# Side-chain swaps in a minibinder against a putative Lactobacillaceae phage protein

The target is a putative phage protein from Lactobacillaceae, and the sequence used here may be a single domain of it. Its site combines strands, acidic loops and an adjoining helix, which an 82-residue binder meets mainly through helices 1 and 3. All structures and binding outcomes described here are computed, not measured.

Target sequence: MLMPKPDYAIYPAVFSRDADDGYYVVTFPDVPDTISQGKTLTDAVKNAPDALGVALPDYSSYPTPTPLRDVQRAFPGDIVSLVGVDLRAARRKRRDSTVRKSVTIPQSLDHAARRAGINFSATLTEALERALEHRQN

Starting binder: RRYFRNYRRVFRRVRRAVRESLREYVRKSGGRSREELEREFDERLERQMRTLLGGKVDEAEFRRLRRKFRNALLDEFLREFQ

Folding the sequences together gives this model.
Amino acid sequence: MLMPKPDYAIYPAVFSRDADDGYYVVTFPDVPDTISQGKTLTDAVKNAPDALGVALPDYSSYPTPTPLRDVQRAFPGDIVSLVGVDLRAARRKRRDSTVRKSVTIPQSLDHAARRAGINFSATLTEALERALEHRQN
Amino acid sequence: RRYFRNYRRVFRRVRRAVRESLREYVRKSGGRSREELEREFDERLERQMRTLLGGKVDEAEFRRLRRKFRNALLDEFLREFQ
């Protein structure tokens, strides 16, 4: 029933120059929590695929790209271009940036968590983040 | 330009504030390791994002946004201040 995830995705990106410092901020209308930057336009273009690669693997289904012409019309003062990302490489890079840990938990907890569909890695990461917030360092 | 609801502006403000705060830290502390600078960056990123977004997004959205801002800023700031 599930469709295979594509190995490549293309989205329109908006490159907005910050007049105060000259940096370009890159945003994606279809992936709104994704952001990137570059000191120059060249740097921004080089960095933009990585931003998509960080964001997209978390999606259960990928957003439909807005037609480039519509994005150009919505952002007439900005540079608008298509940005592609190799999603197979991005998923591999994501796995390589994490550390594998072996832990032991009570069997009844393991069974209950699996029945509930709990993601063990995400839950552990969140719990550690909370614990670290209390320690300040 | 509702697509950018505030994240572009929030990002620029956070970037500026964190850069200024790290610059001051580096001037006062002298030498620092990459690990120390990364820790100081993460603390300042959290503080500035809480100032601008606290109460406006739930915790899950805040953490997702923080991860994205971190990805956009960390390596550049490490190169700038190491």

Each variant is made from the best design so far and compared with it. Swaps always refer to the binder.

## Helix 2 and the surface around target Tyr23

E43I replaces a helix 2 glutamate that has no steady contact with the target. With it in place, the binder is predicted to bind about the same, and the swap is not kept. Isoleucine finds no partner either, and binder Ala72 loses its packing against target Ile35.

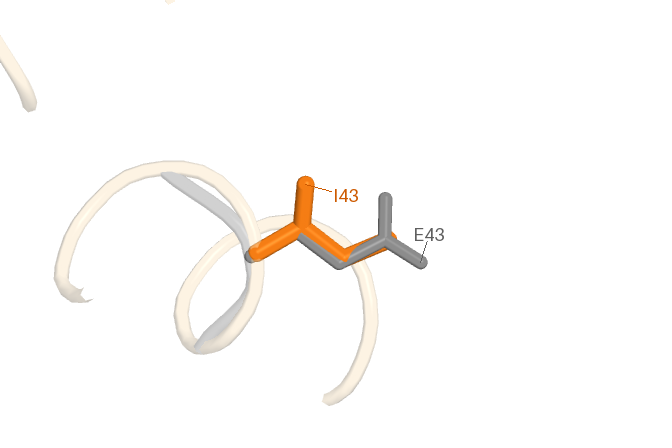
Binder swap E43I, with the old binder overlaid on the new pose, shows the old side chain in gray and the new in orange; target residues, blue in close-ups, are too distant to appear. Throughout, dashed lines are the polar contacts of just the one model drawn; the discussion ignores those that don't recur across predictions.

E76K changes a helix 3 glutamate that hydrogen-bonds to target Tyr23 and Gln37 and rests against the tyrosine. For predicted binding, the swap is detrimental. No reliable pose emerges, perhaps because lysine cannot accept hydrogen bonds as a carboxylate does.

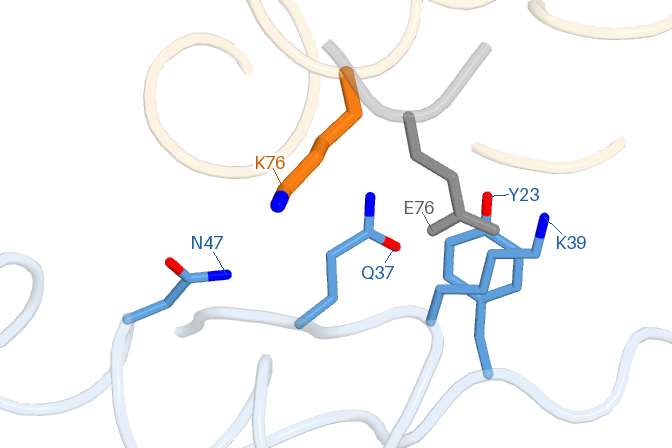
E76K is shown with target Tyr23, Gln37, Lys39 and Asn47.

E76P puts proline in place of the same hydrogen-bonding glutamate. Binding drops, per the model, and the pose is again uncertain. Both replacements remove the carboxylate, and proline may also distort the helix. Glu76 stays.

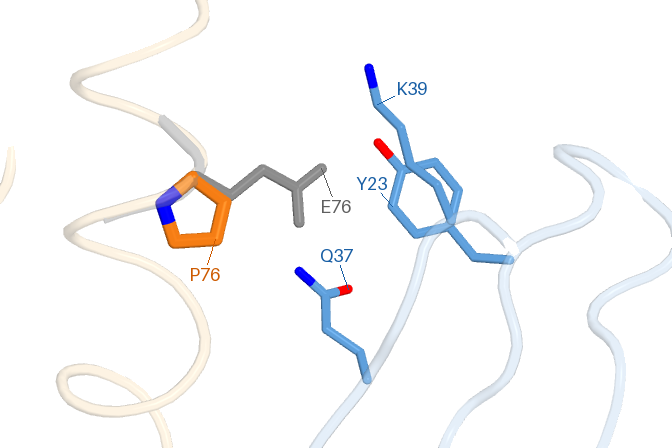
E76P is laid onto the earlier pose beside target Tyr23, Gln37 and Lys39.

R15A shortens a helix 1 arginine that forms salt bridges with target Asp18 and Asp21, lies against Tyr23 and hydrogen-bonds to Gln37. It is likely a wash for predicted binding and is not kept. Alanine makes no steady contact, the pose shifts, and binder Arg8 loses its packing against target Ser16 and Val25 and its salt bridge to Asp78. The contacts do not explain why these losses cost so little.

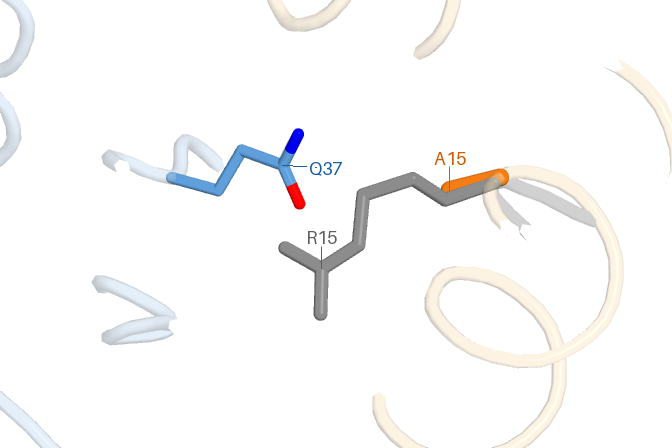
R15A is shown near target Gln37, with the old binder overlaid on the new pose.

R16L removes the neighboring arginine's salt bridge to target Asp20. The swap weakens predicted binding and leaves no dependable pose. A hydrophobic side chain may sit poorly beside this acidic loop.

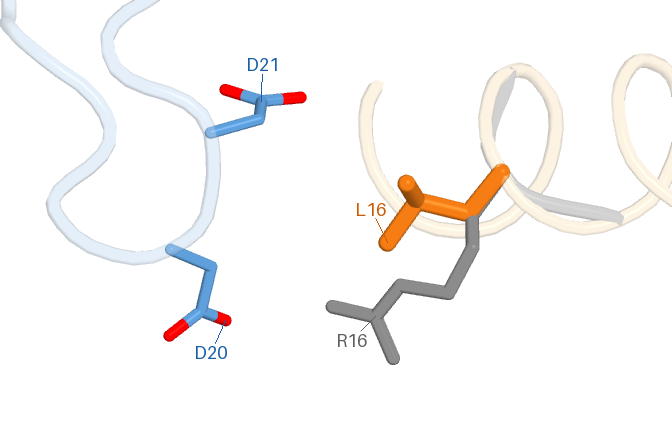
R16L is laid onto the earlier pose beside target Asp20 and Asp21.

R19Q alters a helix 1 arginine that only grazes target Asp21 and Tyr23. Per the model, it probably lowers affinity. The complex cannot be placed with confidence, and such light contact explains little, though positive charge near the acidic loop may help.

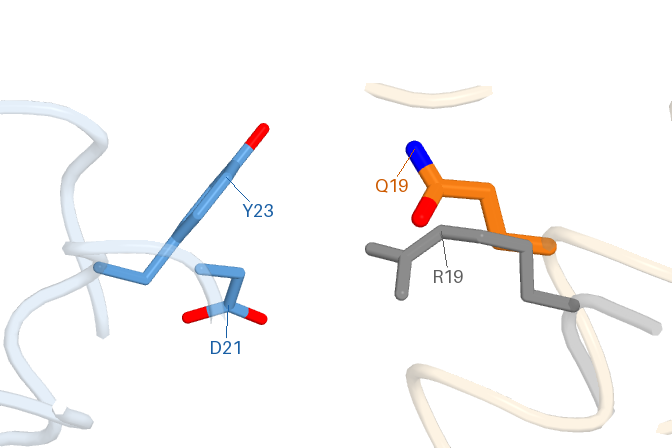
R19Q is shown with target Asp21 and Tyr23.

R16T replaces the arginine paired with target Asp20, this time with threonine. The binder is expected to bind about as well as before, and Arg16 is retained. Threonine has no steady partner, while binder Asn71 gains packing against target Val54. The salt bridge therefore seems dispensable, and leucine's penalty may reflect its own bulk or hydrophobicity.

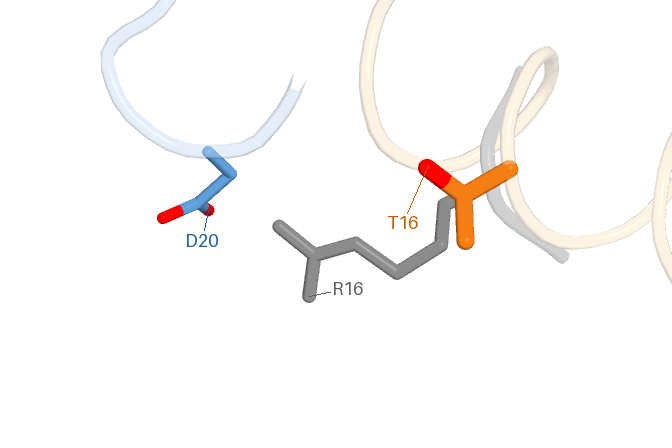
R16T is shown with target Asp20.

R12F and N71L come together. Binder Arg12, in helix 1, lies against target Asp18 and forms a salt bridge with it, while Asn71, in helix 3, hydrogen-bonds to target Asp50. As far as predicted binding goes, the pair is detrimental, and no clear pose results. Each swap takes a polar partner from an aspartate, but their effects cannot be separated.

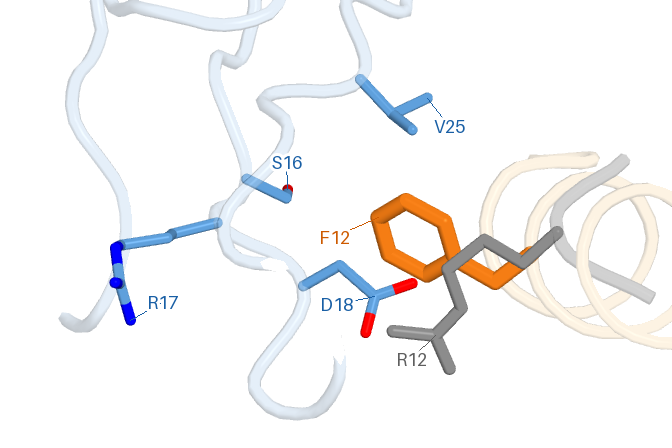
R12F is shown with target Ser16, Arg17, Asp18 and Val25.

## Helix 3 beside target Ile35 and Val54

A72D changes an alanine that nestles against target Ile35 and makes a backbone hydrogen bond to Gln37. Modelled binding drops sharply, with no trustworthy pose. This close approach probably has no room for a larger, charged group.

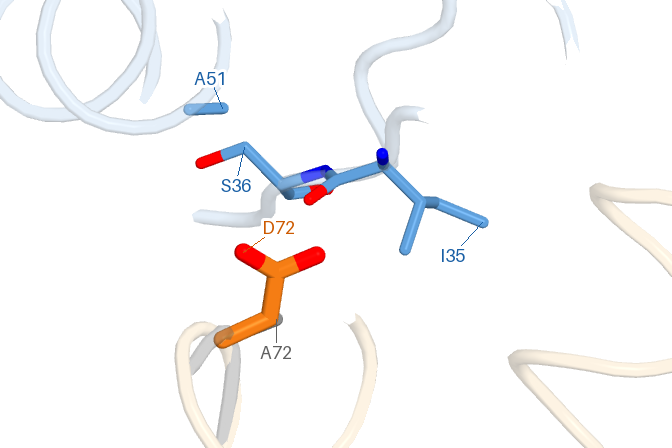
A72D is laid onto the earlier pose beside target Ile35, Ser36 and Ala51.

R67F replaces an arginine that forms a salt bridge with target Asp58 but also lies near the like-charged target Arg94. It is predicted to be an improvement and is carried forward. Phenylalanine packs against target Val54, suggesting that nonpolar contact and relief from repulsion outweigh the lost salt bridge in this design.

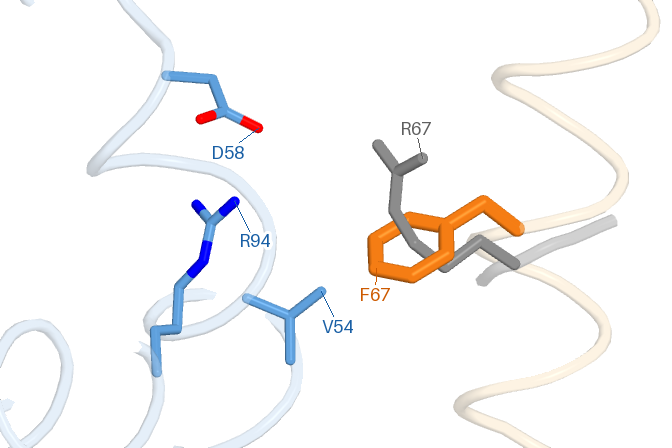
R67F is shown with target Val54, Asp58 and Arg94.

K68S shortens a lysine that now rests against target Asp33 and Ala55. The swap strengthens predicted binding and joins R67F in the best design so far. Serine hydrogen-bonds to the backbone of target Ile35, and binder Arg64 gains packing against Asp33. Hydrogen bonds from binder Arg19 to target Tyr23 and from binder Ala72 to target Gln37 are lost. A small hydroxyl may simply fit this spot better than a long, flexible chain.

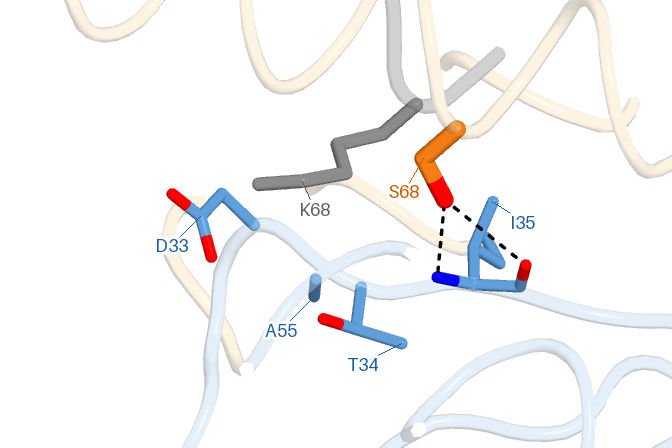
K68S is shown with target Asp33, Thr34, Ile35 and Ala55.

## The target's strands and their flanking loops

F11T replaces a helix 1 phenylalanine that covers target Val25, Ile35 and Gln37. Per the model, it probably lowers affinity substantially, and Phe11 stays. No convincing pose is found, presumably because threonine is too small and polar to cover this largely hydrophobic patch.

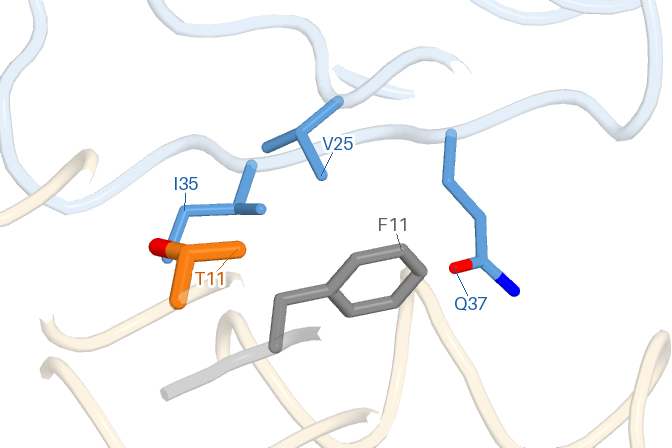
F11T is shown with target Val25, Ile35 and Gln37.

F4L changes a phenylalanine in the binder's N-terminal loop that sits against target Pro29 and Phe75. The resulting binder is predicted to bind worse and is set aside. Leucine keeps the same partners, so the contacts alone give no explanation, although an aromatic ring may match these ring-shaped side chains better.

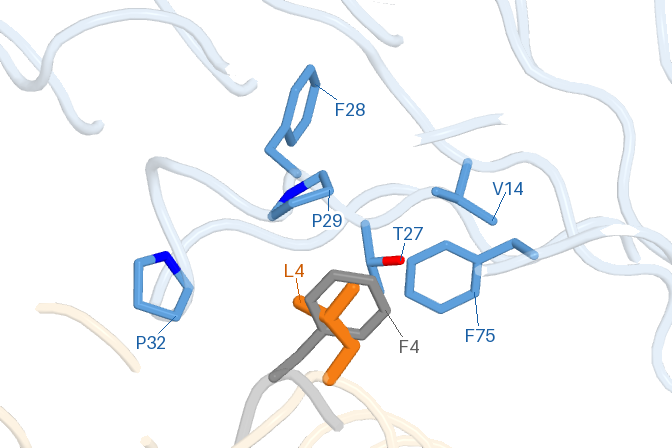
F4L is shown with target Val14, Thr27, Phe28, Pro29, Pro32 and Phe75.

L65A trims a helix 3 leucine that leans on target Asp33. In the prediction, this is detrimental to binding, so Leu65 stays. Alanine hardly reaches Asp33, suggesting that bulk is useful even against this charged residue.

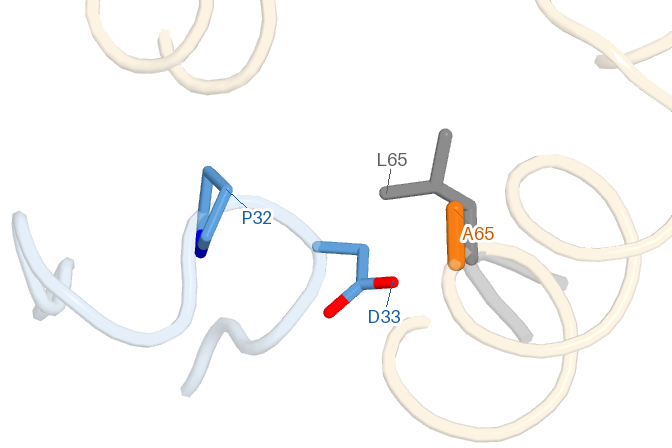
L65A is shown with target Pro32 and Asp33.

R64K exchanges one basic residue for another in helix 3, where arginine both packs against target Asp33 and forms a salt bridge with it. Binding falls steeply, per the model, and the pose becomes unreliable. Charge alone seems insufficient, and arginine's reach and flat guanidinium group may be what suit the aspartate.

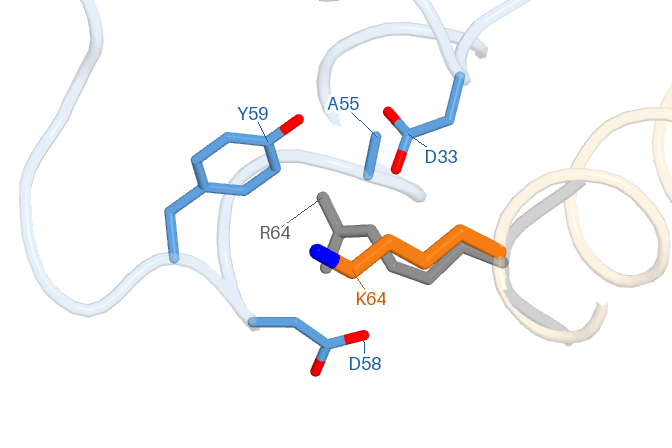
R64K is laid onto the earlier pose beside target Asp33, Ala55, Asp58 and Tyr59.

R15S revisits the arginine that engages target Asp18, Asp21, Tyr23 and Gln37. It is predicted to be a major setback, and no pose is well supported. Losing those interactions is an obvious candidate cause, yet alanine was tolerated. That variant shifted its pose and lacked R67F and K68S, so the cost may depend on the surrounding design or on the replacement itself.

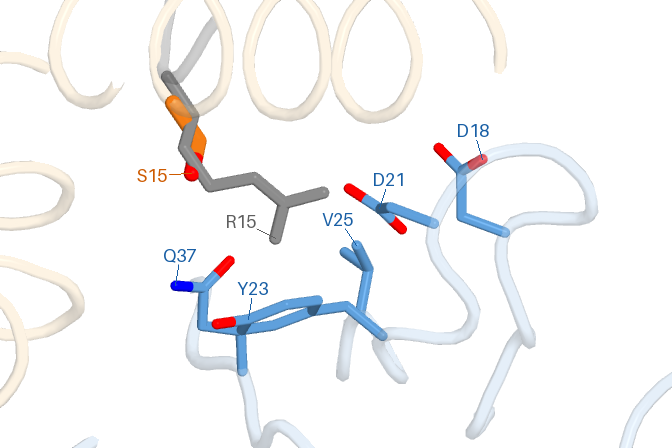
R15S is shown with target Asp18, Asp21, Tyr23, Val25 and Gln37.

## Helix 1 and the helix 3 face near target Arg94 and Arg100

S29F and F67R are made together. Binder Ser29, in helix 1, has no steady target contact, while Phe67 lies against target Val54. The pair strengthens predicted binding, and both are kept. Phe29 makes no steady contact either. The restored Arg67 keeps the Val54 packing and regains the Asp58 salt bridge, though it is again near target Arg94, and binder Ala72 recovers its backbone hydrogen bond to target Gln37. Neither swap can be credited alone, but both residues favored at position 67 reach Val54, which the starting arginine did not.

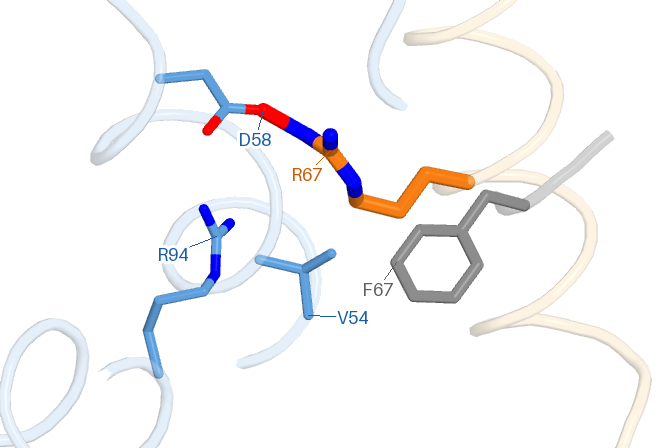
F67R is shown with target Val54, Asp58 and Arg94.

R66Y replaces a helix 3 arginine with no steady target contact. Per the model, it probably boosts affinity, and it is kept. Tyrosine only brushes target Arg100, but binder Asp42 gains packing and a salt bridge with that residue. Removing a positive charge may let Arg100 approach helix 2.

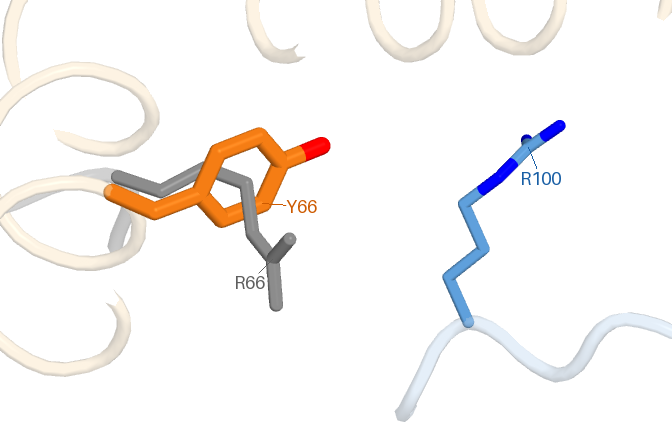
R66Y is shown with target Arg100.

## The assembled interface

The best design overall carries S29F, K68S and R66Y, with arginine back at position 67. Its predicted binding is far better than that of the starting binder, and its modelled interface is confident.

Final binder: RRYFRNYRRVFRRVRRAVRESLREYVRKFGGRSREELEREFDERLERQMRTLLGGKVDEAEFRRLYRSFRNALLDEFLREFQ

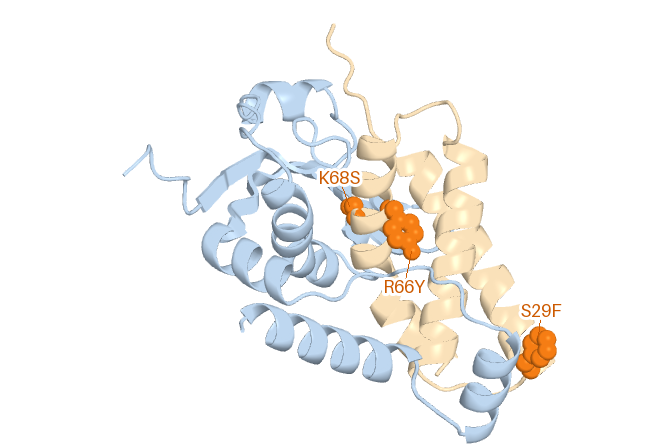
The final complex shows the target in pale blue, the binder in pale orange and the side chains that differ from the start as orange spheres.

The predictions favor a binder with aromatic anchors: Phe11 over target Val25 and Ile35, and Phe4 against target Pro29 and Phe75. Along helix 3, they favor arginine at 64 and leucine's bulk at 65 against target Asp33, a small hydroxyl at 68 for the Ile35 backbone, alanine at 72, and glutamate at 76 for target Tyr23 and Gln37. Position 67 appears to benefit from reaching target Val54, and tyrosine is preferred to arginine at 66, near target Arg100.

On helix 1, arginines facing the target's acidic Asp18 to Asp21 stretch are the safer choice, especially at 15 and 19, although threonine is tolerated at 16. The predictions argue against shrinking the anchors, putting a charge at 72, lysine at 64, lysine or proline at 76, and hydrophobic replacements at 16 or at 12 and 71 together.